# Mutations in an antibody Fv against a Mycobacteriales GNAT family N-acetyltransferase

The target is a GNAT family N-acetyltransferase from Mycobacteriales: MAHTISHDEAGQRYVLTVEGQEAGFAAYTPVEGALDFDHTVVDNKFRGQGLSKPLIAGALDDVRKNNRKIRTSCSAVARFVEKNPEYQDLLAD

The starting Fv has a heavy chain (HC) and a light chain (LC), each numbered sequentially: VH: QVQLVQSGAEVKKPGASVKVSCKAFGYTFTDFAIHWVRQAPGQGLEWVGWILIRNGKTNYAQKFQGRVTMTRDTSISTAYMELSRLRSDDTAVYYCARWPIGRLLSYIWGQGTMVTVSS VL: DIQMTQSPSSVSASVGDRVTIACRASESVGISLNWYQQRPGKAPQLLIYAADFLDSGVPSRFSGSGSGTDFTLTINSLQPEDFATYYCQQSSRDPYTFGGGTKLEIK

The predicted pose of the binder on its target:
């Protein structure tokens, strides 16, 4: 199943697209020195396909590329970072 | 505390231009986009476009391409929308709004600026 | 452009009633669907974002549902302050089009 992750910078979110349809997003709020990932949603039509993992990974890869730091107010992102230690250097504080 | 304050009402003749200002208070202006939305008397809401404040990037609804210009001055926390070659069907209240919206982001619209285009 | 169609265009109701307003998109917008309340002479106020998430301070009598193309706003137990015009808006992709509005009037 083809999917893409894109950065909607004006909307402060990373958007998951599956077969040309918006399937979810990972939203963030800028805070001092970091992006606080505070809201992650995958549409019910696409749940059970493990799509939150590529969404969050794609978002955090872009954060790294842009030399930014994160906070993880969203439990899905927090859990992802716990399970994937290569992203833990992105944590602010 | 978080607030968008717009410039006052304008009366213009067809063919003229108008520039509406939107001054931001109470938040980091450069962290967000500003959307512009208009509403003709007795009508619904119509999206005009957005400006991303950090770098000045814009995107306009196709019907306004070539007639609208959105800018900002970060030194005074102010966004602008200029609409040129005005016609009578541009008569509307023009709103600015901070974007994005959501639970962790205070939603705010400016108070609106009435632009009347008449001969 | 994604066309947003609201129904009904107006509804008359009494305090205490339950009202449901529909919004249909011409193409899928996923869950990127917002609802606004507008009182006469005022700027719109956000009620619901991402189809079913209430904005801060919005009373729990408001709720949203749907995804893709079909969405509803429900107001349980109408209050006097709920008599206003309601708009949906898709925020999936530019232009971020609005529905035509639903005017909720006191019976």
């Amino acid at each position: 199943m083809a999917h893409t992750i894109s950065h909607d910078e004006a909307g402060q979110r990373y958007v998951l697209t599956v077969e040309g349809q918006e399937a979810g997003f990972a939203a963030y709020t800028p805070v001092e020195g970091a992006l606080d990932f505070d809201h992650t949603v995958v549409d019910n039509k696409f749940r059970g396909q493990g799509l939150s993992k590529p969404l969050i990974a794609g978002a955090l890869d872009d954060v790294r590329k842009n030399n930014r730091k994160i906070r993880t107010s969203c439990s899905a992102v927090a859990r992802f970072v716990e399970k994937n230690p290569e992203y833990q250097d992105l944590l602010a504080d | 505390q978080v607030q968008l304050v717009q410039s006052g009402a304008e009366v213009k003749k067809p063919g003229a231009s108008v520039k509406v200002s939107c001054k931001a208070f109470g938040y980091t202006f450069t962290d967000f986009a500003i959307h512009w939305v208009r509403q003709a008397p007795g009508q619904g809401l119509e999206w005009v476009g957005w400006i991303l404040i950090r770098n000045g990037k814009t995107n306009y609804a196709q019907k306004f391409q070539g007639r609208v210009t959105m800018t900002r001055d970060t030194s005074i926390s102010t966004a602008y929308m200029e609409l040129s070659r005005l016609r009578s069907d541009d008569t509307a209240v023009y709103y600015c709004a901070r974007w994005p919206i959501g639970r962790l982001l205070s939603y705010i619209w400016g108070q609106g600026t009435m632009v009347t285009v008449s001969s | 452009d994604i066309q947003m169609t609201q129904s009904p265009s107006s509804v008359s109701a009494s305090v205490g009633d339950r009202v449901t307003i529909a919004c249909r998109a011409s193409e899928s917008v996923g869950i990127s669907l917002n609802w606004y309340q507008q009182r006469p002479g005022k700027a719109p106020q956000l009620l619901i974002y991402a189809a079913d998430f209430l904005d801060s301070g919005v009373p729990s009598r408001f709720s949203g549902s749907g995804s893709g193309t079909d969405f509803t706003l429900t107001i349980n137990s109408l209050q006097p302050e709920d008599f206003a015009t309601y708009y949906c808006q898709q925020s999936s992709r530019d232009p971020y089009t609005f529905g035509g509005g639903t005017k909720l009037e006191i019976k």

All structures and effects on binding are computed rather than measured.

## LC Ser28 to Leu

LC Ser28, in CDR-L1, only grazes target Gln21. With leucine here, predicted association is disfavored relative to the parent sequence, which is kept. The variant cannot be placed reliably on the target, so contacts offer no explanation.

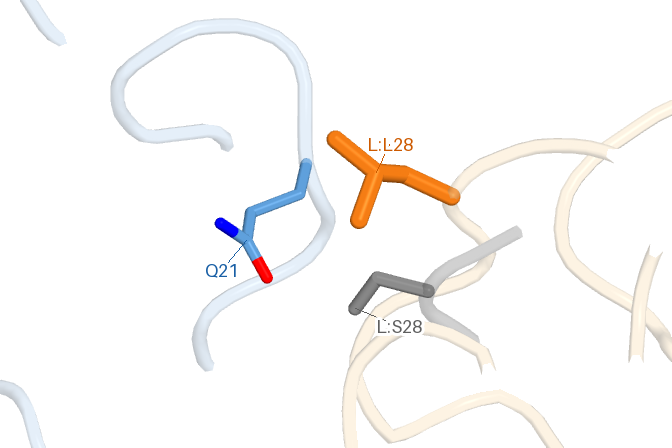
LC Ser28 to Leu near target Gln21, with the old side chain gray, the new one orange and target residues blue. Here and below, any dashes link polar atoms that lie close in one sampled model; the text follows the consensus of the predictions, so the two can differ.

## LC Tyr49 to His

The framework residue LC Tyr49 has marginal contact with target His39. Modelling places the histidine variant above the parent sequence, which it replaces. LC His49 packs against and hydrogen-bonds to target His39, while CDR-H3 gains contacts with target Phe25, Thr29 and Asp38. The smaller ring probably positions a polar atom better for bonding.

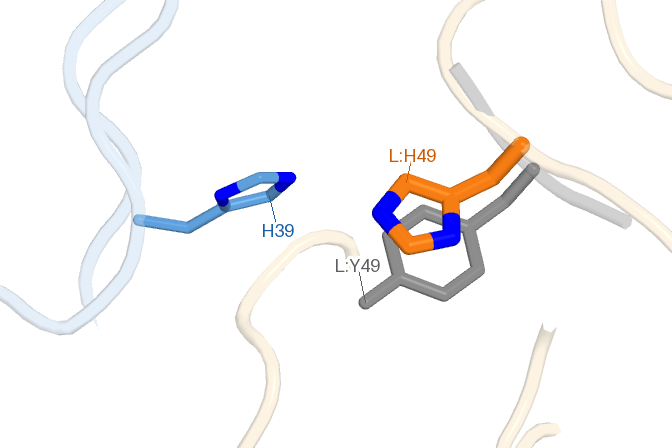
LC Tyr49 to His beside target His39.

## HC Pro100 to His

HC Pro100, in CDR-H3, brushes target Gln12. With histidine, predicted association improves, and the mutation is carried forward. HC His100 lies against target Gln12 and Thr29 and hydrogen-bonds to both, and the HC Arg103 backbone also bonds to that threonine. These polar contacts, beyond a proline side chain, seem to outweigh some packing lost nearby.

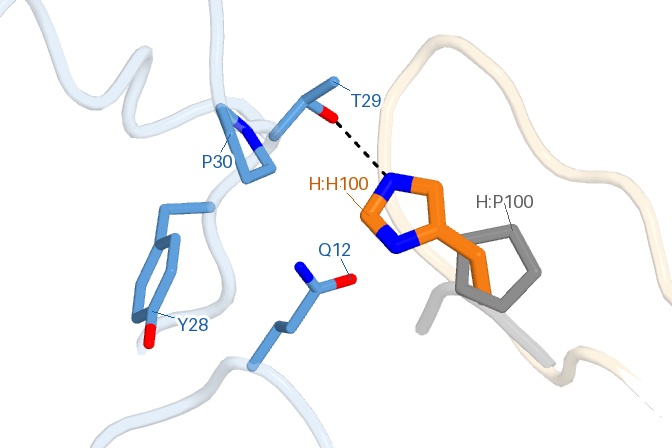
HC Pro100 to His with target Gln12, Tyr28, Thr29 and Pro30.

## LC Ile31 to Leu, Ser92 to Arg and Tyr96 to Asn

LC Ile31, in CDR-L1, rests on target Phe25, Val41 and Asp43. In CDR-L3, LC Ser92 hydrogen-bonds to target Arg13 and Glu22, and LC Tyr96 grazes target Asp8. One would expect this variant to bind more weakly than the parent sequence, and it is dropped.

LC Arg92 forms a salt bridge with target Glu22, but the serine's hydrogen bonds disappear, LC Leu31 misses target Phe25, and LC Asn96 has no stable partner. Any of these losses may contribute.

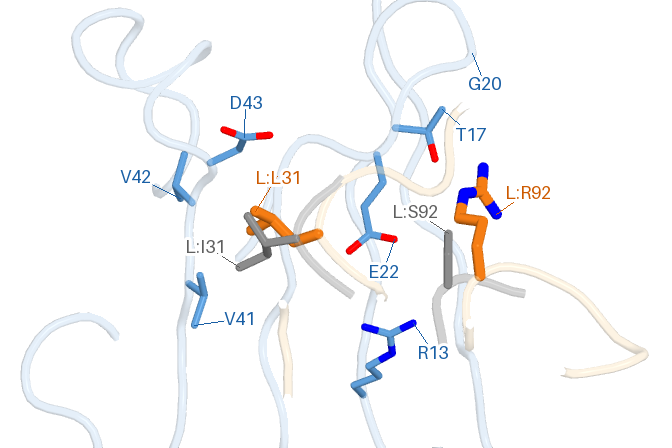
LC Ile31 to Leu and Ser92 to Arg among target residues including Arg13, Glu22, Val41 and Asp43.

## HC Leu52 to Asn

HC Leu52, in CDR-H2, packs against target Glu9. For the asparagine variant, predicted association is strongly disfavored, and the parent sequence stands. HC Asn52 scarcely reaches the glutamate, and HC Ala33 loses target Ala10. Despite its charge, this helical patch appears to need nonpolar packing from position 52.

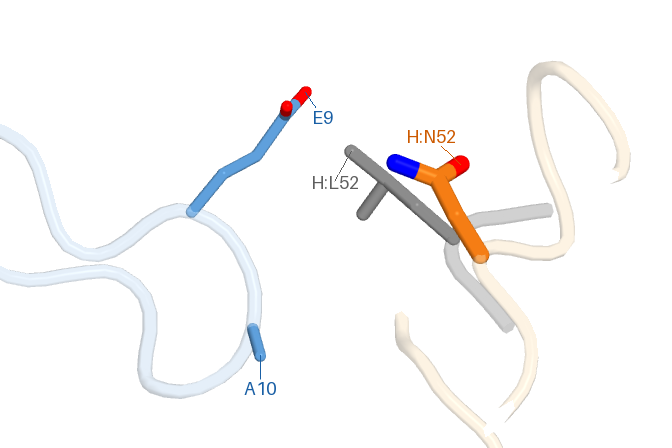
HC Leu52 to Asn beside target Glu9 and Ala10.

## HC Ala33 to Leu and LC Gly30 to Ser

HC Ala33, in CDR-H1, sits on target Ala10, while LC Gly30, in CDR-L1, skims target Glu22 and Asp43. The prediction puts this pair far below the parent sequence, and neither is kept.

HC Leu33 still meets target Ala10, and LC Ser30 adds hydrogen bonds to target Asp43 and the Glu22 backbone, so the contacts do not explain the decline. Leucine may be too bulky, or the loop may need glycine's flexibility.

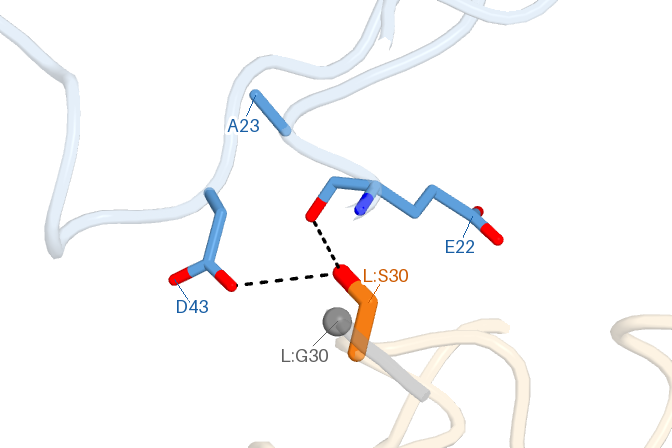
LC Gly30 to Ser with target Glu22, Ala23 and Asp43.

## HC Leu52 to Ile and Leu104 to Gly

HC Leu52 contacts target Glu9, and HC Leu104, in CDR-H3, contacts target Thr29. With both mutations, modelled association improves, giving a new parent sequence.

HC Ile52 covers target Ala10 as well as Glu9, and HC Asn55 gains a hydrogen bond to that glutamate. HC Gly104 makes no lasting contact, and HC Phe32 and Ile101 lose some packing, but HC Arg103 settles onto target Thr29 and Val31. The benefit could come from isoleucine's shape, a rearranged CDR-H3, or both.

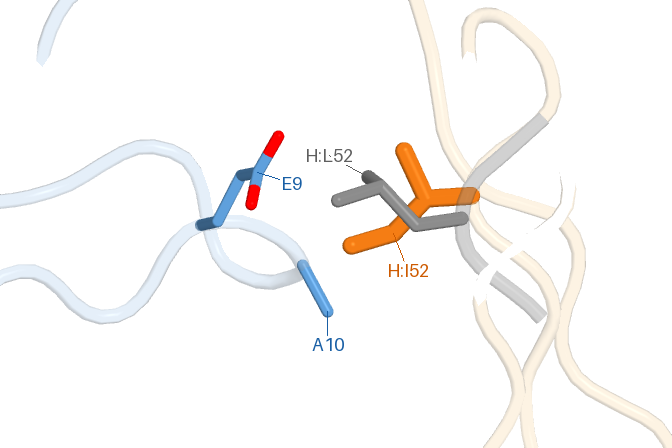
HC Leu52 to Ile beside target Glu9 and Ala10.

## HC Ile52 to Tyr, Asn55 to Arg and Arg103 to Asp

HC Ile52 and Asn55 both engage target Glu9. HC Arg103 lies across target Thr29 and Val31, with a salt bridge to target Asp36 and a backbone hydrogen bond to target Asp38. This variant is expected to bind far more weakly than the parent sequence and is discarded.

No dependable bound structure emerges. An aspartate facing target Asp36 and Asp38 would plausibly be repelled, although the larger CDR-H2 side chains may also interfere.

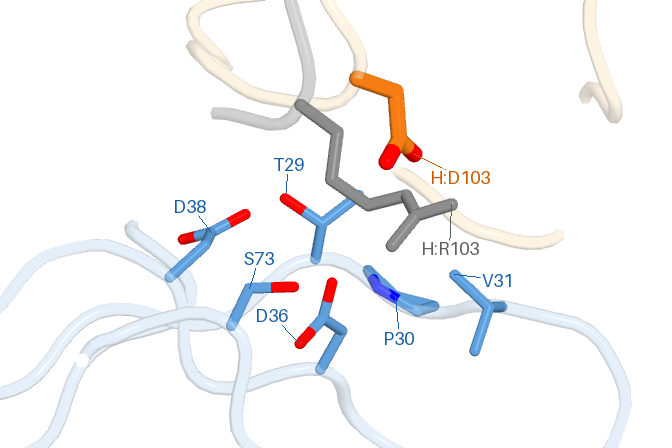
HC Arg103 to Asp, overlaid on the parent pose, with target residues including Thr29, Val31, Asp36 and Asp38.

## HC His100 to Asn, LC His49 to Tyr and LC Asp52 to Ser

HC His100 hydrogen-bonds to target Gln12 and Thr29, and LC His49 to target His39, while LC Asp52, in CDR-L2, has no regular partner. Computed association for this variant is strongly disfavored, leaving the parent sequence unchanged.

HC Asn100 hardly reaches the target, LC Tyr49 packs without a hydrogen bond, and LC Ser52 remains unengaged. Losing the histidines is the likely cause, since each helped when introduced alone.

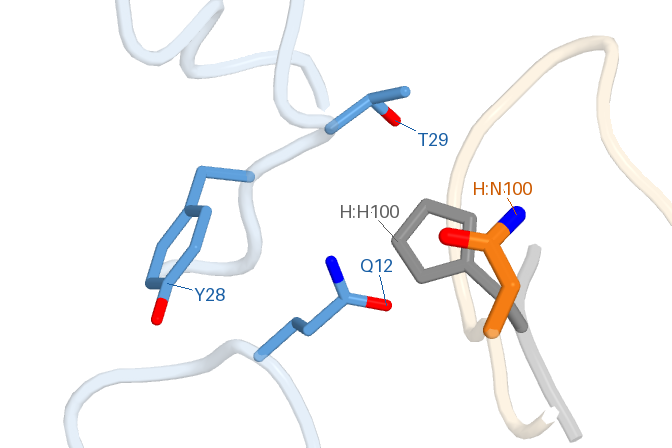
HC His100 to Asn with target Gln12, Tyr28 and Thr29.

## HC Ile52 to Met and Gly102 to His

HC Ile52 covers target Glu9 and Ala10, and HC Gly102, in CDR-H3, lightly touches target Thr29 and Asp38. Modelling ranks the variant far below the parent sequence, which is retained.

HC Met52 keeps the same partners, and HC His102 presses against target Asp38 and His39. However, hydrogen bonds to the target from HC Asn55, the HC Arg103 backbone and LC His49 vanish. Either new side chain may displace its neighbors.

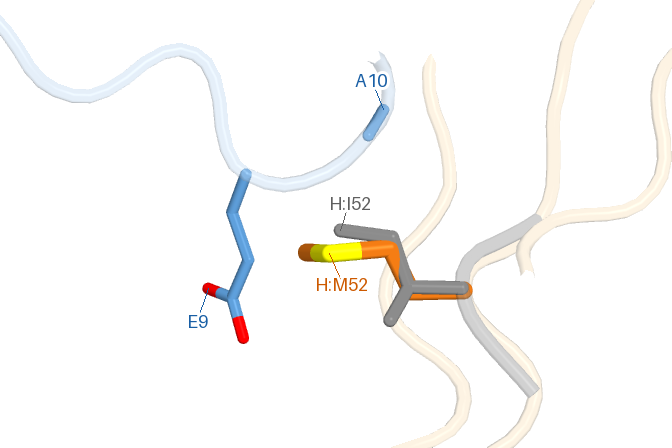
HC Ile52 to Met beside target Glu9 and Ala10.

## HC Ala33 to Val, HC Arg54 to Lys and LC Val29 to Trp

HC Ala33 touches target Ala10, HC Arg54 in CDR-H2 has no persistent contact at this stage, and LC Val29 in CDR-L1 grazes target Glu22. With these mutations, predicted association improves, and all three enter the parent sequence.

HC Val33 stays on target Ala10, and HC Lys54 remains free. The LC Trp29 backbone hydrogen-bonds to target Gln21 and the Glu22 backbone. LC Ser28 and Ile31 gain bonds to the same strand, while the LC Ser91 and Ser92 backbones release target Arg13. Tryptophan may act by reshaping CDR-L1, though its contribution is not isolated.

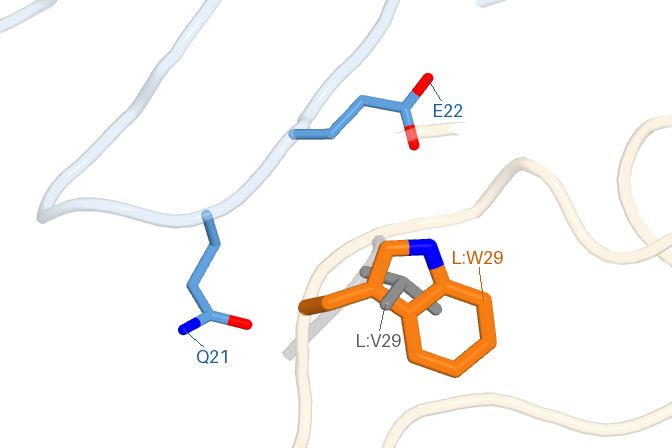
LC Val29 to Trp with target Gln21 and Glu22.

## HC Arg103 to Phe, LC Ser32 to Asp and LC Phe53 to Ile

HC Arg103 pairs with target Asp36, LC Ser32 in CDR-L1 hydrogen-bonds to target Arg13 and Glu22, and LC Phe53 in CDR-L2 rests on target His39 and Val41. One would expect much weaker binding from this variant, so the parent sequence stays.

Its placement on the target is uncertain. Possible causes include the missing salt bridge, a new negative charge beside target Glu22 and reduced aromatic packing at LC position 53.

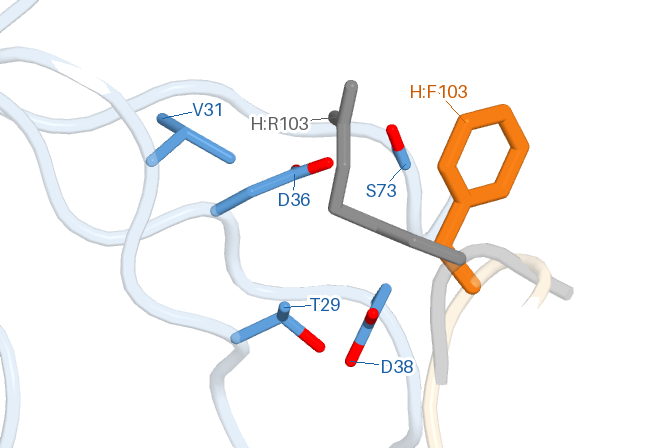
HC Arg103 to Phe with target Thr29, Val31, Asp36, Asp38 and Ser73.

## HC Val33 to Ala, LC Trp29 to Val and LC Ser32 to Gln

HC Val33 contacts target Ala10, LC Trp29 bonds to target Gln21 and Glu22, and LC Ser32 to target Arg13 and Glu22. Modelled association is heavily disfavored relative to the parent sequence, and the variant is set aside.

HC Ala33 keeps its contact, and LC Gln32 retains serine's partners while reaching target Phe25. However, LC residues 28, 29 and 31 lose their hydrogen bonds to the target strand. This fits a role for tryptophan in shaping the loop, although the other mutations may carry their own costs.

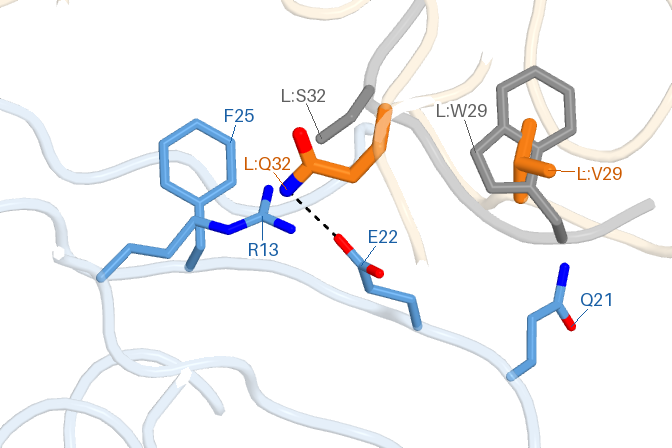
LC Ser32 to Gln and Trp29 to Val with target Arg13, Gln21, Glu22 and Phe25.

## HC Asp31 to Asn, HC Lys57 to His and LC Ser32 to Leu

HC Asp31, in CDR-H1, contacts target Gln12 and Pro30, and HC Lys57, in CDR-H2, forms a salt bridge with target Glu9. LC Ser32 bonds to target Arg13 and Glu22. The prediction places this variant below the parent sequence, and it is not adopted.

HC Asn31 preserves its contacts, but HC His57 loses the salt bridge, and LC Leu32 trades hydrogen bonds for packing against target Arg13 and Phe25. The lost polar interactions probably account for the decline.

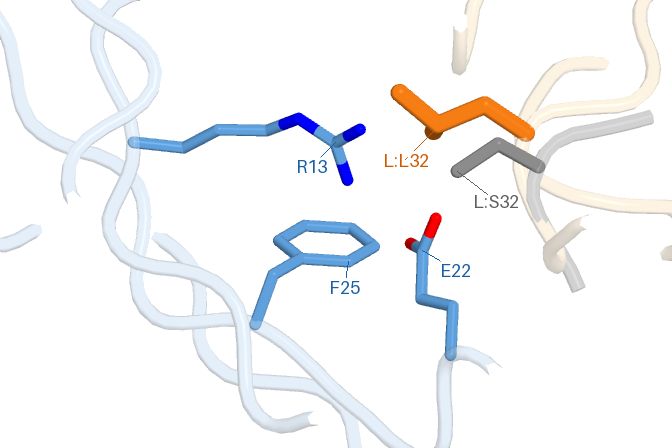
LC Ser32 to Leu with target Arg13, Glu22 and Phe25.

## HC Trp50 to Met

HC Trp50, in CDR-H2, lies against target Ala10. With methionine, predicted association deteriorates, and tryptophan is kept. HC Met50 touches the same alanine, so the difference may lie in the broad, rigid surface of the indole ring.

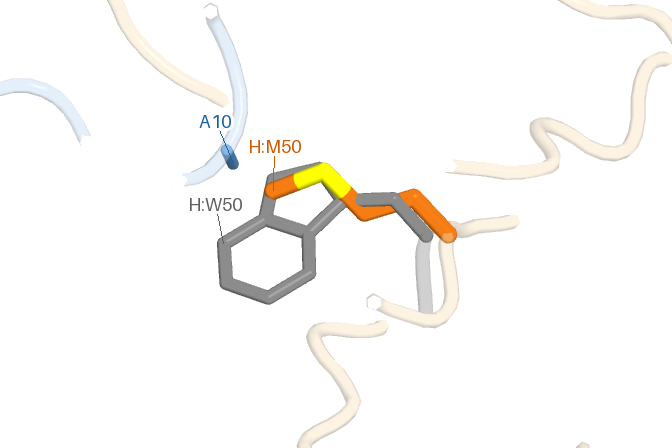
HC Trp50 to Met beside target Ala10.

## The resulting design and the target's preferences

The best design carries HC Ala33 to Val, Leu52 to Ile, Arg54 to Lys, Pro100 to His and Leu104 to Gly, with LC Val29 to Trp and Tyr49 to His. Its interface is modelled with confidence, and its predicted binding is far better than that of the starting Fv.

Its sequence is: VH: QVQLVQSGAEVKKPGASVKVSCKAFGYTFTDFVIHWVRQAPGQGLEWVGWIIIKNGKTNYAQKFQGRVTMTRDTSISTAYMELSRLRSDDTAVYYCARWHIGRGLSYIWGQGTMVTVSS VL: DIQMTQSPSSVSASVGDRVTIACRASESWGISLNWYQQRPGKAPQLLIHAADFLDSGVPSRFSGSGSGTDFTLTINSLQPEDFATYYCQQSSRDPYTFGGGTKLEIK

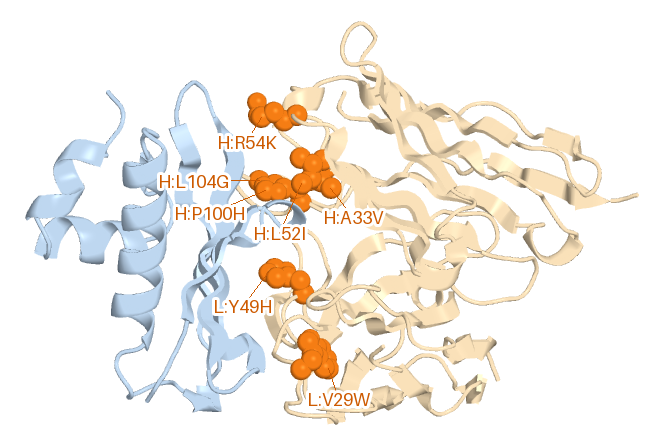
The final complex, with the target pale blue, the binder pale orange and side chains that differ from the start as orange spheres.

The predictions most directly favor histidine at HC 100, facing target Gln12 and Thr29, and at LC 49, facing target His39, where it both packs and hydrogen-bonds. Around target Glu9 and Ala10, they favor tryptophan at HC 50 and a branched aliphatic residue at HC 52.

Evidence from combined mutations is less direct. It supports a small nonpolar residue at HC 33, positive charges at HC 57 and HC 103 opposite target Glu9 and Asp36, and hydrophobic packing by LC Ile31 and Phe53 around target Val41. It also favors a CDR-L1 with LC Trp29 and Ser32 that hydrogen-bonds along target Gln21 and Glu22.

The predictions argue against a small polar residue at HC 52 and, more tentatively, against acidic residues facing target carboxylates or the replacement of HC Gly102 and LC Gly30. Added packing is a poor guide when it comes at the expense of existing hydrogen bonds.